Designing a minibinder for an XRE family transcriptional regulator

The target is an XRE family transcriptional regulator from Eubacteriales, or possibly one domain of it. The binder is a 93-residue helical miniprotein.

Target sequence: MITYNNLWNVMKERGISQYALINHYGISPAQITRLKRNESVSTHTIDVFCKILHCNVSDIMEFTDDSEESNI

Starting binder: SKAEAEEAIMLKNPLPPSVQKLMIRLYSRKYGLSEKDARKILQKMLPEAHKMSDEEFVDTFRLLVISLAADKAEAAGDAAAAAALEEEEEESN

Co-folded model of the target and the binder:
């Protein structure tokens, strides 16, 4: 599955709060909820976060293979 | 506690004006954020309420109240309060 767990650490390192994402950068509150829950977001959203945080996609997204946890 | 019982009521019925007022009051008191600032957060979220379940909406509001409260504590030089609020934010509950 795709996770966004590293995003929050990058935000801490950059001194950017979740409130600042909404108030200063105009990020949708619904997108913050989706990222917190590791739900899907558009690549446009990822592009925006990379620009805000001055980071690479690999700093935000991580693939963890969970196919063996899924029952077949 | 009474605060936890009121949170359960809000999860049942999150968007009516009376529930909005309750959310502002509860989380403002719980995290030390002014009702004015908590209301600003809610006003930013309301246009997007249809994109979230009721539980997601309440949870997101709580986290944003904590986030702004932590920002204000940091700005006031209260590093311990800021750190405690940031820890609450990471735990989601």
């Amino acid at each position: 599955m795709i996770t966004y767990n590293n995003l929050w650490n990058v935000m801490k390192e950059r001194g950017i709060s979740q409130y600042a994402l909404i108030n200063h950068y105009g990020i949708s509150p619904a997108q913050i909820t989706r990222l917190k829950r590791n739900e899907s977001v558009s690549t446009h959203t990822i592009d925006v976060f990379c620009k805000i945080l001055h980071c690479n996609v690999s700093d935000i997204m991580e693939f963890t293979d969970d196919s063996e946890e899924s029952n077949i | 506690s009474k605060a936890e019982a009121e949170e359960a009521i809000m999860l049942k019925n999150p968007l009516p004006p009376s529930v909005q007022k309750l959310m502002i009051r509860l989380y403002s008191r719980k995290y030390g954020l002014s009702e004015k600032d908590a209301r600003k957060i809610l006003q930013k979220m309301l246009p997007e309420a249809h994109k979230m379940s009721d539980e997601e909406f309440v949870d997101t509001f709580r986290l944003l109240v904590i986030s702004l409260a932590a920002d204000k504590a940091e700005a006031a030089g209260d590093a311990a309060a800021a750190a405690a609020l940031e820890e609450e934010e990471e735990e989601s509950n």

The target's site is mostly helical, comprising Trp8, Lys12, Gln18, Tyr19, Ala20, Ile22, Asn23, Pro29, Ala30, Thr33, Lys36 and Arg37, plus Ser17 and Ser28 in loops. All structures, and all verdicts on whether binding rises, falls or holds, are computed rather than measured. Each trial makes replacements in the binder and is compared with the parent, the best design so far.

1. The binder's loop residue Met52 rests on the target's Ala30, and Asp71, in helix 4, hydrogen-bonds to the target's Ser17. Would M52S with D71Y bind more weakly or more strongly? Far more weakly, the prediction says, and no reliable complex emerges. Shrinking a nonpolar contact and putting a ring at a polar one could each be costly.

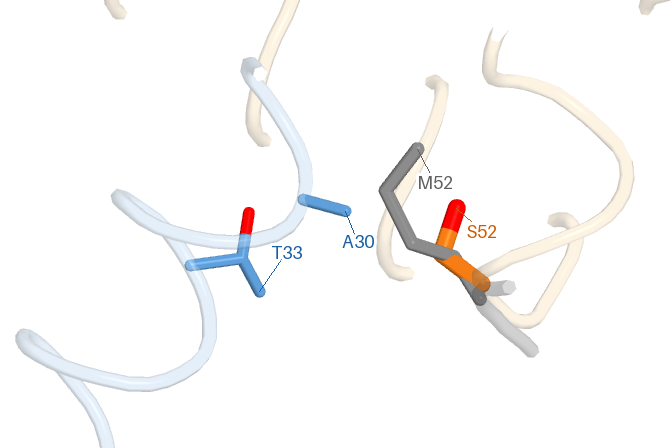
M52S near the target's Ala30 and Thr33, with the old side chain gray, the new one orange and target residues blue. In every panel, a dashed line is a polar contact in that particular model; only those that persist from model to model count as bonds in the text.

2. M52R again changes the contact with Ala30, while D59T alters a helix 4 residue that grazes the target's Arg37. Is it true that they would impair recognition? True, severely, by prediction, with docking left uncertain. Adding positive charge and removing negative charge near Arg37 may be unfavorable.

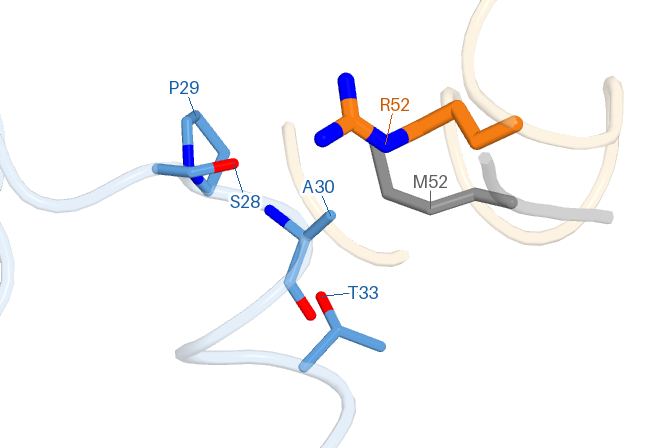
M52R with the target's Ser28, Pro29, Ala30 and Thr33.

3. D59E lengthens the acid near Arg37, and D71N makes Ser17's partner an amide. Should we agree that this variant binds better? No, it is predicted to bind much worse, without a dependable pose. Though both replacements are conservative, length or charge may matter here.

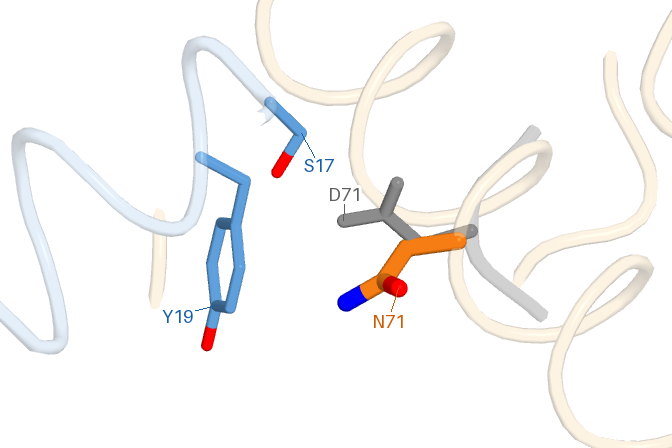
D71N beside the target's Ser17 and Tyr19.

4. Leu64, in the binder's helix 4, lies against the target's Gln18 and Ile22. Would L64Y, with D59Q near Arg37, make binding worse or better? Much worse, as modelled, and the binder cannot be placed reliably. Tyrosine may crowd the leucine's space, though the lost acid could also contribute.

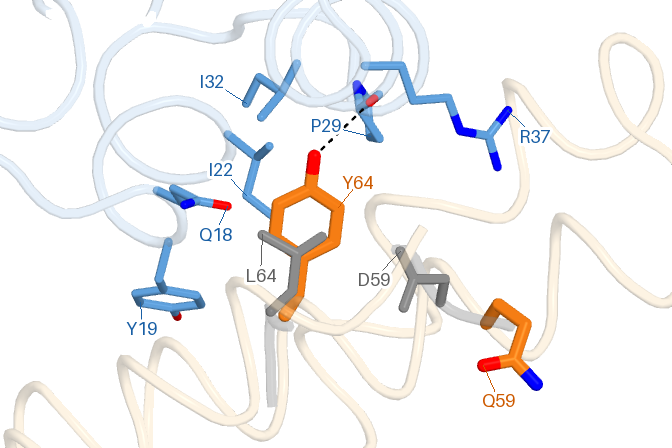
L64Y and D59Q with the target's Gln18, Tyr19, Ile22 and Arg37.

5. L64I reshapes that same leucine, and E89A removes a helix 5 glutamate that hydrogen-bonds to the target's Gln18. Is binding weaker or stronger? Probably neither; the predictions are roughly equal, so the parent stays. Ile64 meets the target's Tyr19 and Ile22, while Ala89 makes no lasting contact. A similarly sized hydrophobe seems acceptable at 64, and the Glu89 bond appears dispensable.

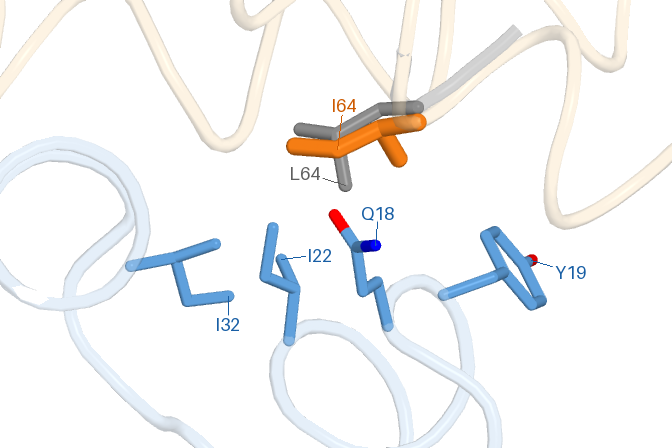
L64I among the target's Gln18, Tyr19, Ile22 and Ile32.

6. Lys44, in the binder's helix 3, leans on the target's Ile22 and Asn23. Would K44E impair recognition when joined by L64A at the Gln18 and Ile22 contact? Yes, the predicted loss is large, and no trustworthy pose remains. Both shorten side chains around Ile22, perhaps leaving it poorly covered.

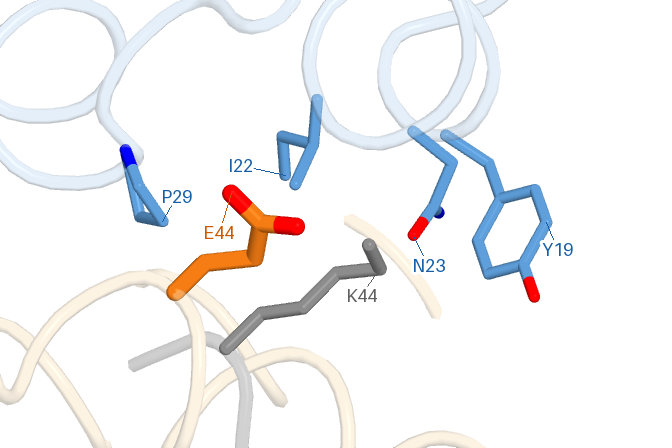
K44E near the target's Tyr19, Ile22, Asn23 and Pro29.

7. The binder's loop residue Glu48 hydrogen-bonds to the target's Ser28 and the backbone of Ala30, where Met52 also rests. Does E48F with M52L give a better binder? No, it is expected to bind worse. Phe48 lies against Ser28 and Pro29, and Leu52 against Ala30 and Thr33. This packing probably cannot repay the lost hydrogen bonds.

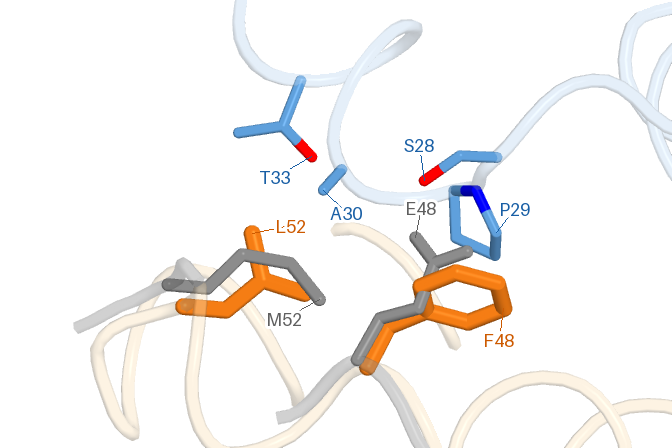
E48F and M52L with the target's Ser28, Pro29, Ala30 and Thr33.

8. The binder's Ser67, in helix 4, hydrogen-bonds to the target backbone at Gln18 and Tyr19; Leu46, in helix 3, has no lasting target contact. Would L46V with S67Q hurt or help? Hurt greatly, by computation, leaving the pose unresolved. Glutamine may be too long for such a close approach, although Val46 could disturb the binder itself.

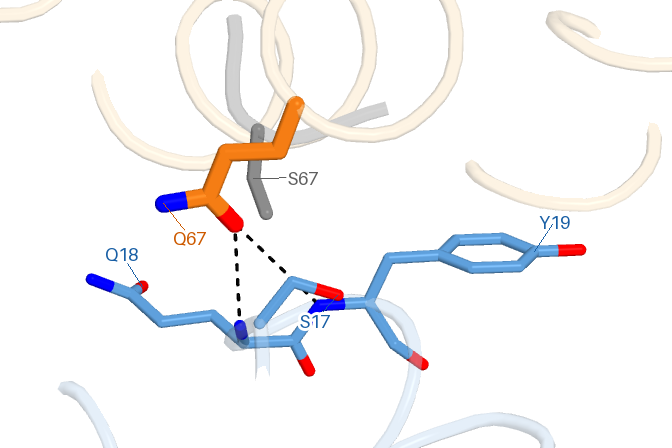
S67Q beside the target's Ser17, Gln18 and Tyr19.

9. E48L and M52W replace the loop residues that hold Ser28 and Ala30. Is the result weaker or stronger? Much weaker, most likely, as no convincing complex is predicted. Leucine cannot make glutamate's side-chain hydrogen bonds, and tryptophan may be too bulky.

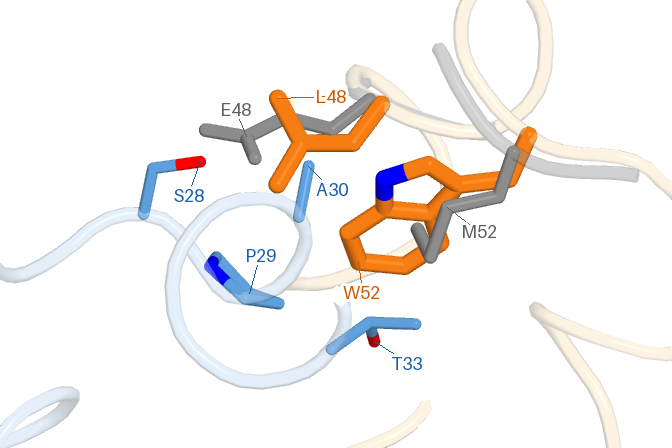
E48L and M52W laid onto the parent's pose, with the target's Ser28, Pro29, Ala30 and Thr33.

10. S67Y and D71E change the binder's hydrogen-bond partners for the Gln18–Tyr19 backbone and Ser17. Is it true that recognition would suffer? True; the modelled decline is steep and the docking unreliable. Both side chains grow, possibly holding helix 4 away from the target.

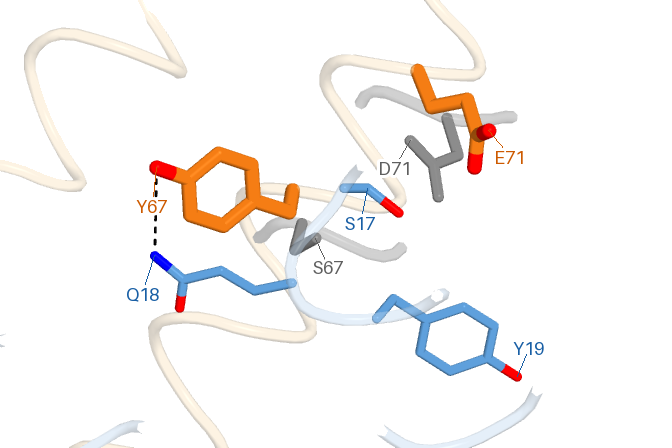
S67Y and D71E facing the target's Ser17, Gln18 and Tyr19.

11. E48K reverses the charge at Ser28 and Ala30, and E89Q neutralizes the partner of Gln18. Can we call this a better binder? No, it is predicted to be far worse, with no settled pose. Since trial 5 tolerates losing Glu89, suspicion falls on Lys48, whose side chain cannot accept hydrogen bonds.

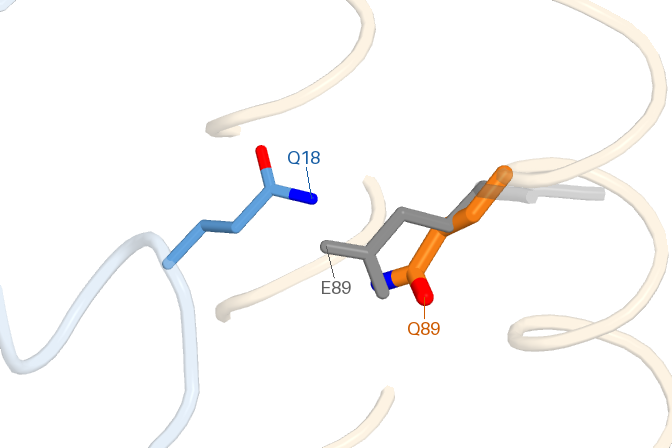
E89Q laid onto the parent's pose, beside the target's Gln18.

12. The binder's Glu56, in helix 4, touches the target's Thr33 and forms a salt bridge with Arg37, but sits near the like-charged Glu39. Asn93, the binder's last residue, has no stable contact. Would E56D with N93Q be worse or better? Better, by prediction, and this becomes the parent. Asp56 keeps Thr33 and Arg37 without approaching Glu39, plausibly easing repulsion. Gln93 brushes the target's Trp8, Gln18 and Lys36, and the binder's Ser67 now packs against Tyr19. Either replacement could be responsible.

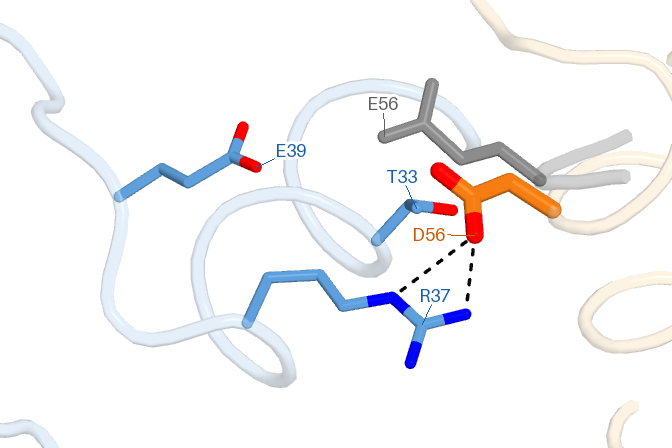
E56D with the target's Thr33, Arg37 and Glu39.

13. D56E restores the longer acid at Thr33 and Arg37, while S67Q replaces the serine nestled against Gln18 and Tyr19. Does binding weaken or strengthen? It weakens sharply in the prediction, and the pose becomes uncertain. Earlier designs dock with Glu56, so crowding by Gln67 is the likelier cause.

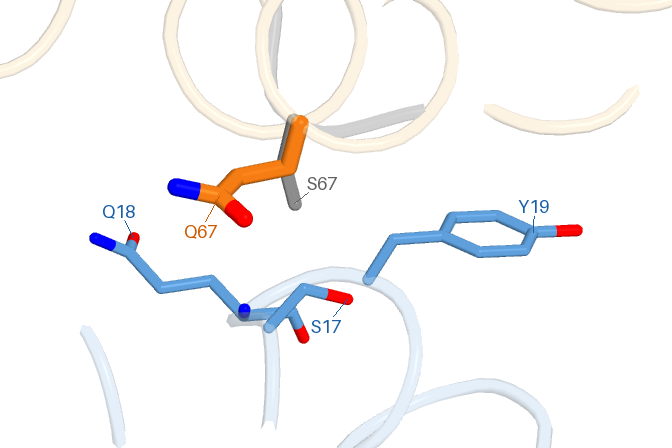
S67Q laid onto the parent's pose, with the target's Ser17, Gln18 and Tyr19.

14. Leu63, in the binder's helix 4, rests against the target's Lys36, and Glu89 bonds to Gln18. Is it true that L63T with E89I would impair recognition? Not true; predicted recognition improves, and both are carried forward. Thr63 hydrogen-bonds to Lys36, while Ile89 only skims Gln18. A hydroxyl may suit the lysine better than leucine does, though neither replacement is tested alone.

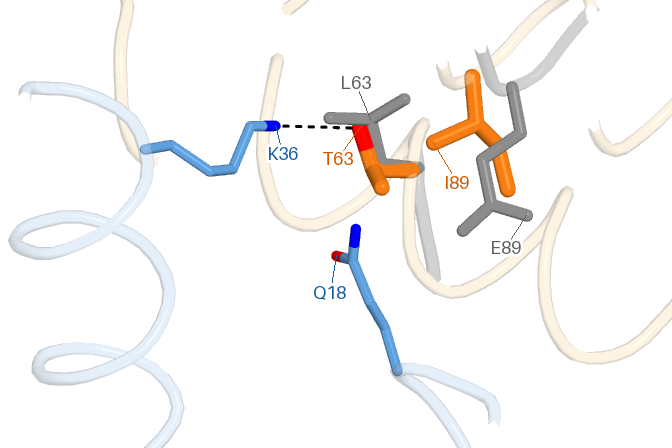
L63T and E89I with the target's Lys36 and Gln18.

15. In this parent, Gln93 packs against and hydrogen-bonds to the target's Trp8, and Asp71 still bonds to Ser17. Does D71G with Q93N bind better? No, it is computed to bind far worse. Gly71 has no lasting contact, and Asn93 merely grazes Lys36. Both lost bonds may count, and glycine could also loosen helix 4.

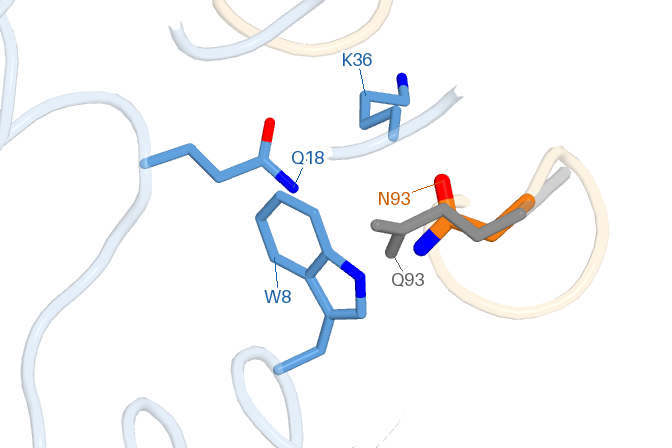
Q93N near the target's Trp8, Gln18 and Lys36.

16. D56E lengthens the acid at Thr33 and Arg37, and Q93S shortens the partner of Trp8. Would binding be worse or better? Worse, as predicted. Glu56 keeps the salt bridge but again nears Glu39, and Ser93 loses steady contact with the target. Renewed repulsion, lost reach or both could explain it.

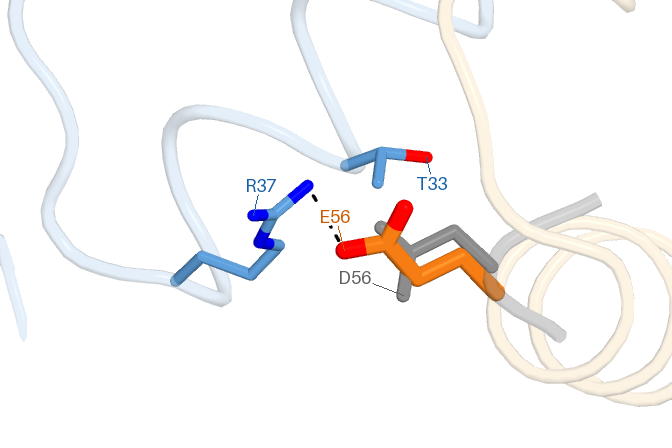
D56E beside the target's Thr33 and Arg37.

The best design overall comes from trial 14 and carries E56D, L63T, E89I and N93Q. It is predicted to bind far better than the starting binder, with a confidently modelled interface.

Final binder: SKAEAEEAIMLKNPLPPSVQKLMIRLYSRKYGLSEKDARKILQKMLPEAHKMSDEDFVDTFRTLVISLAADKAEAAGDAAAAAALEEEIEESQ

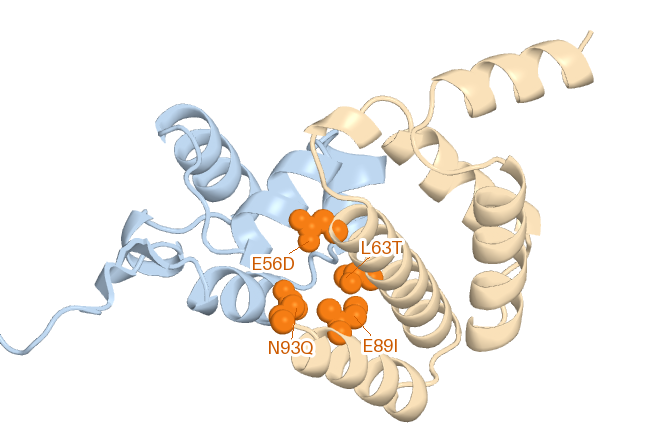
The final complex, with the target pale blue, the binder pale orange and side chains that differ from the start as orange spheres.

What does this target want from a binder? The predictions favor nonpolar packing from binder Ile41 and Leu68 on the target's Tyr19, Met45 on Pro29, Met52 on Ala30, and leucine or isoleucine at 64 beside Lys44 on Ile22. They favor closely fitted polar partners: Glu48 for Ser28 and the Ala30 backbone, a small Ser67 for the Gln18–Tyr19 backbone, Asp71 for Ser17, Thr60 for Thr33, Thr63 for Lys36 and Gln93 for Trp8. Acids face the target's basic residues, with Asp56 at Arg37, Asp59 at Lys36 and Arg37, and Glu90 at Lys12. Position 89 needs no acid.

The predictions disfavor larger side chains at 67, much larger or smaller ones at 64, shorter ones at 93, an acid reaching toward the target's Glu39, and replacing Glu48, Met52, Asp59 or Asp71. Because every trial pairs two replacements, these individual preferences remain inferences.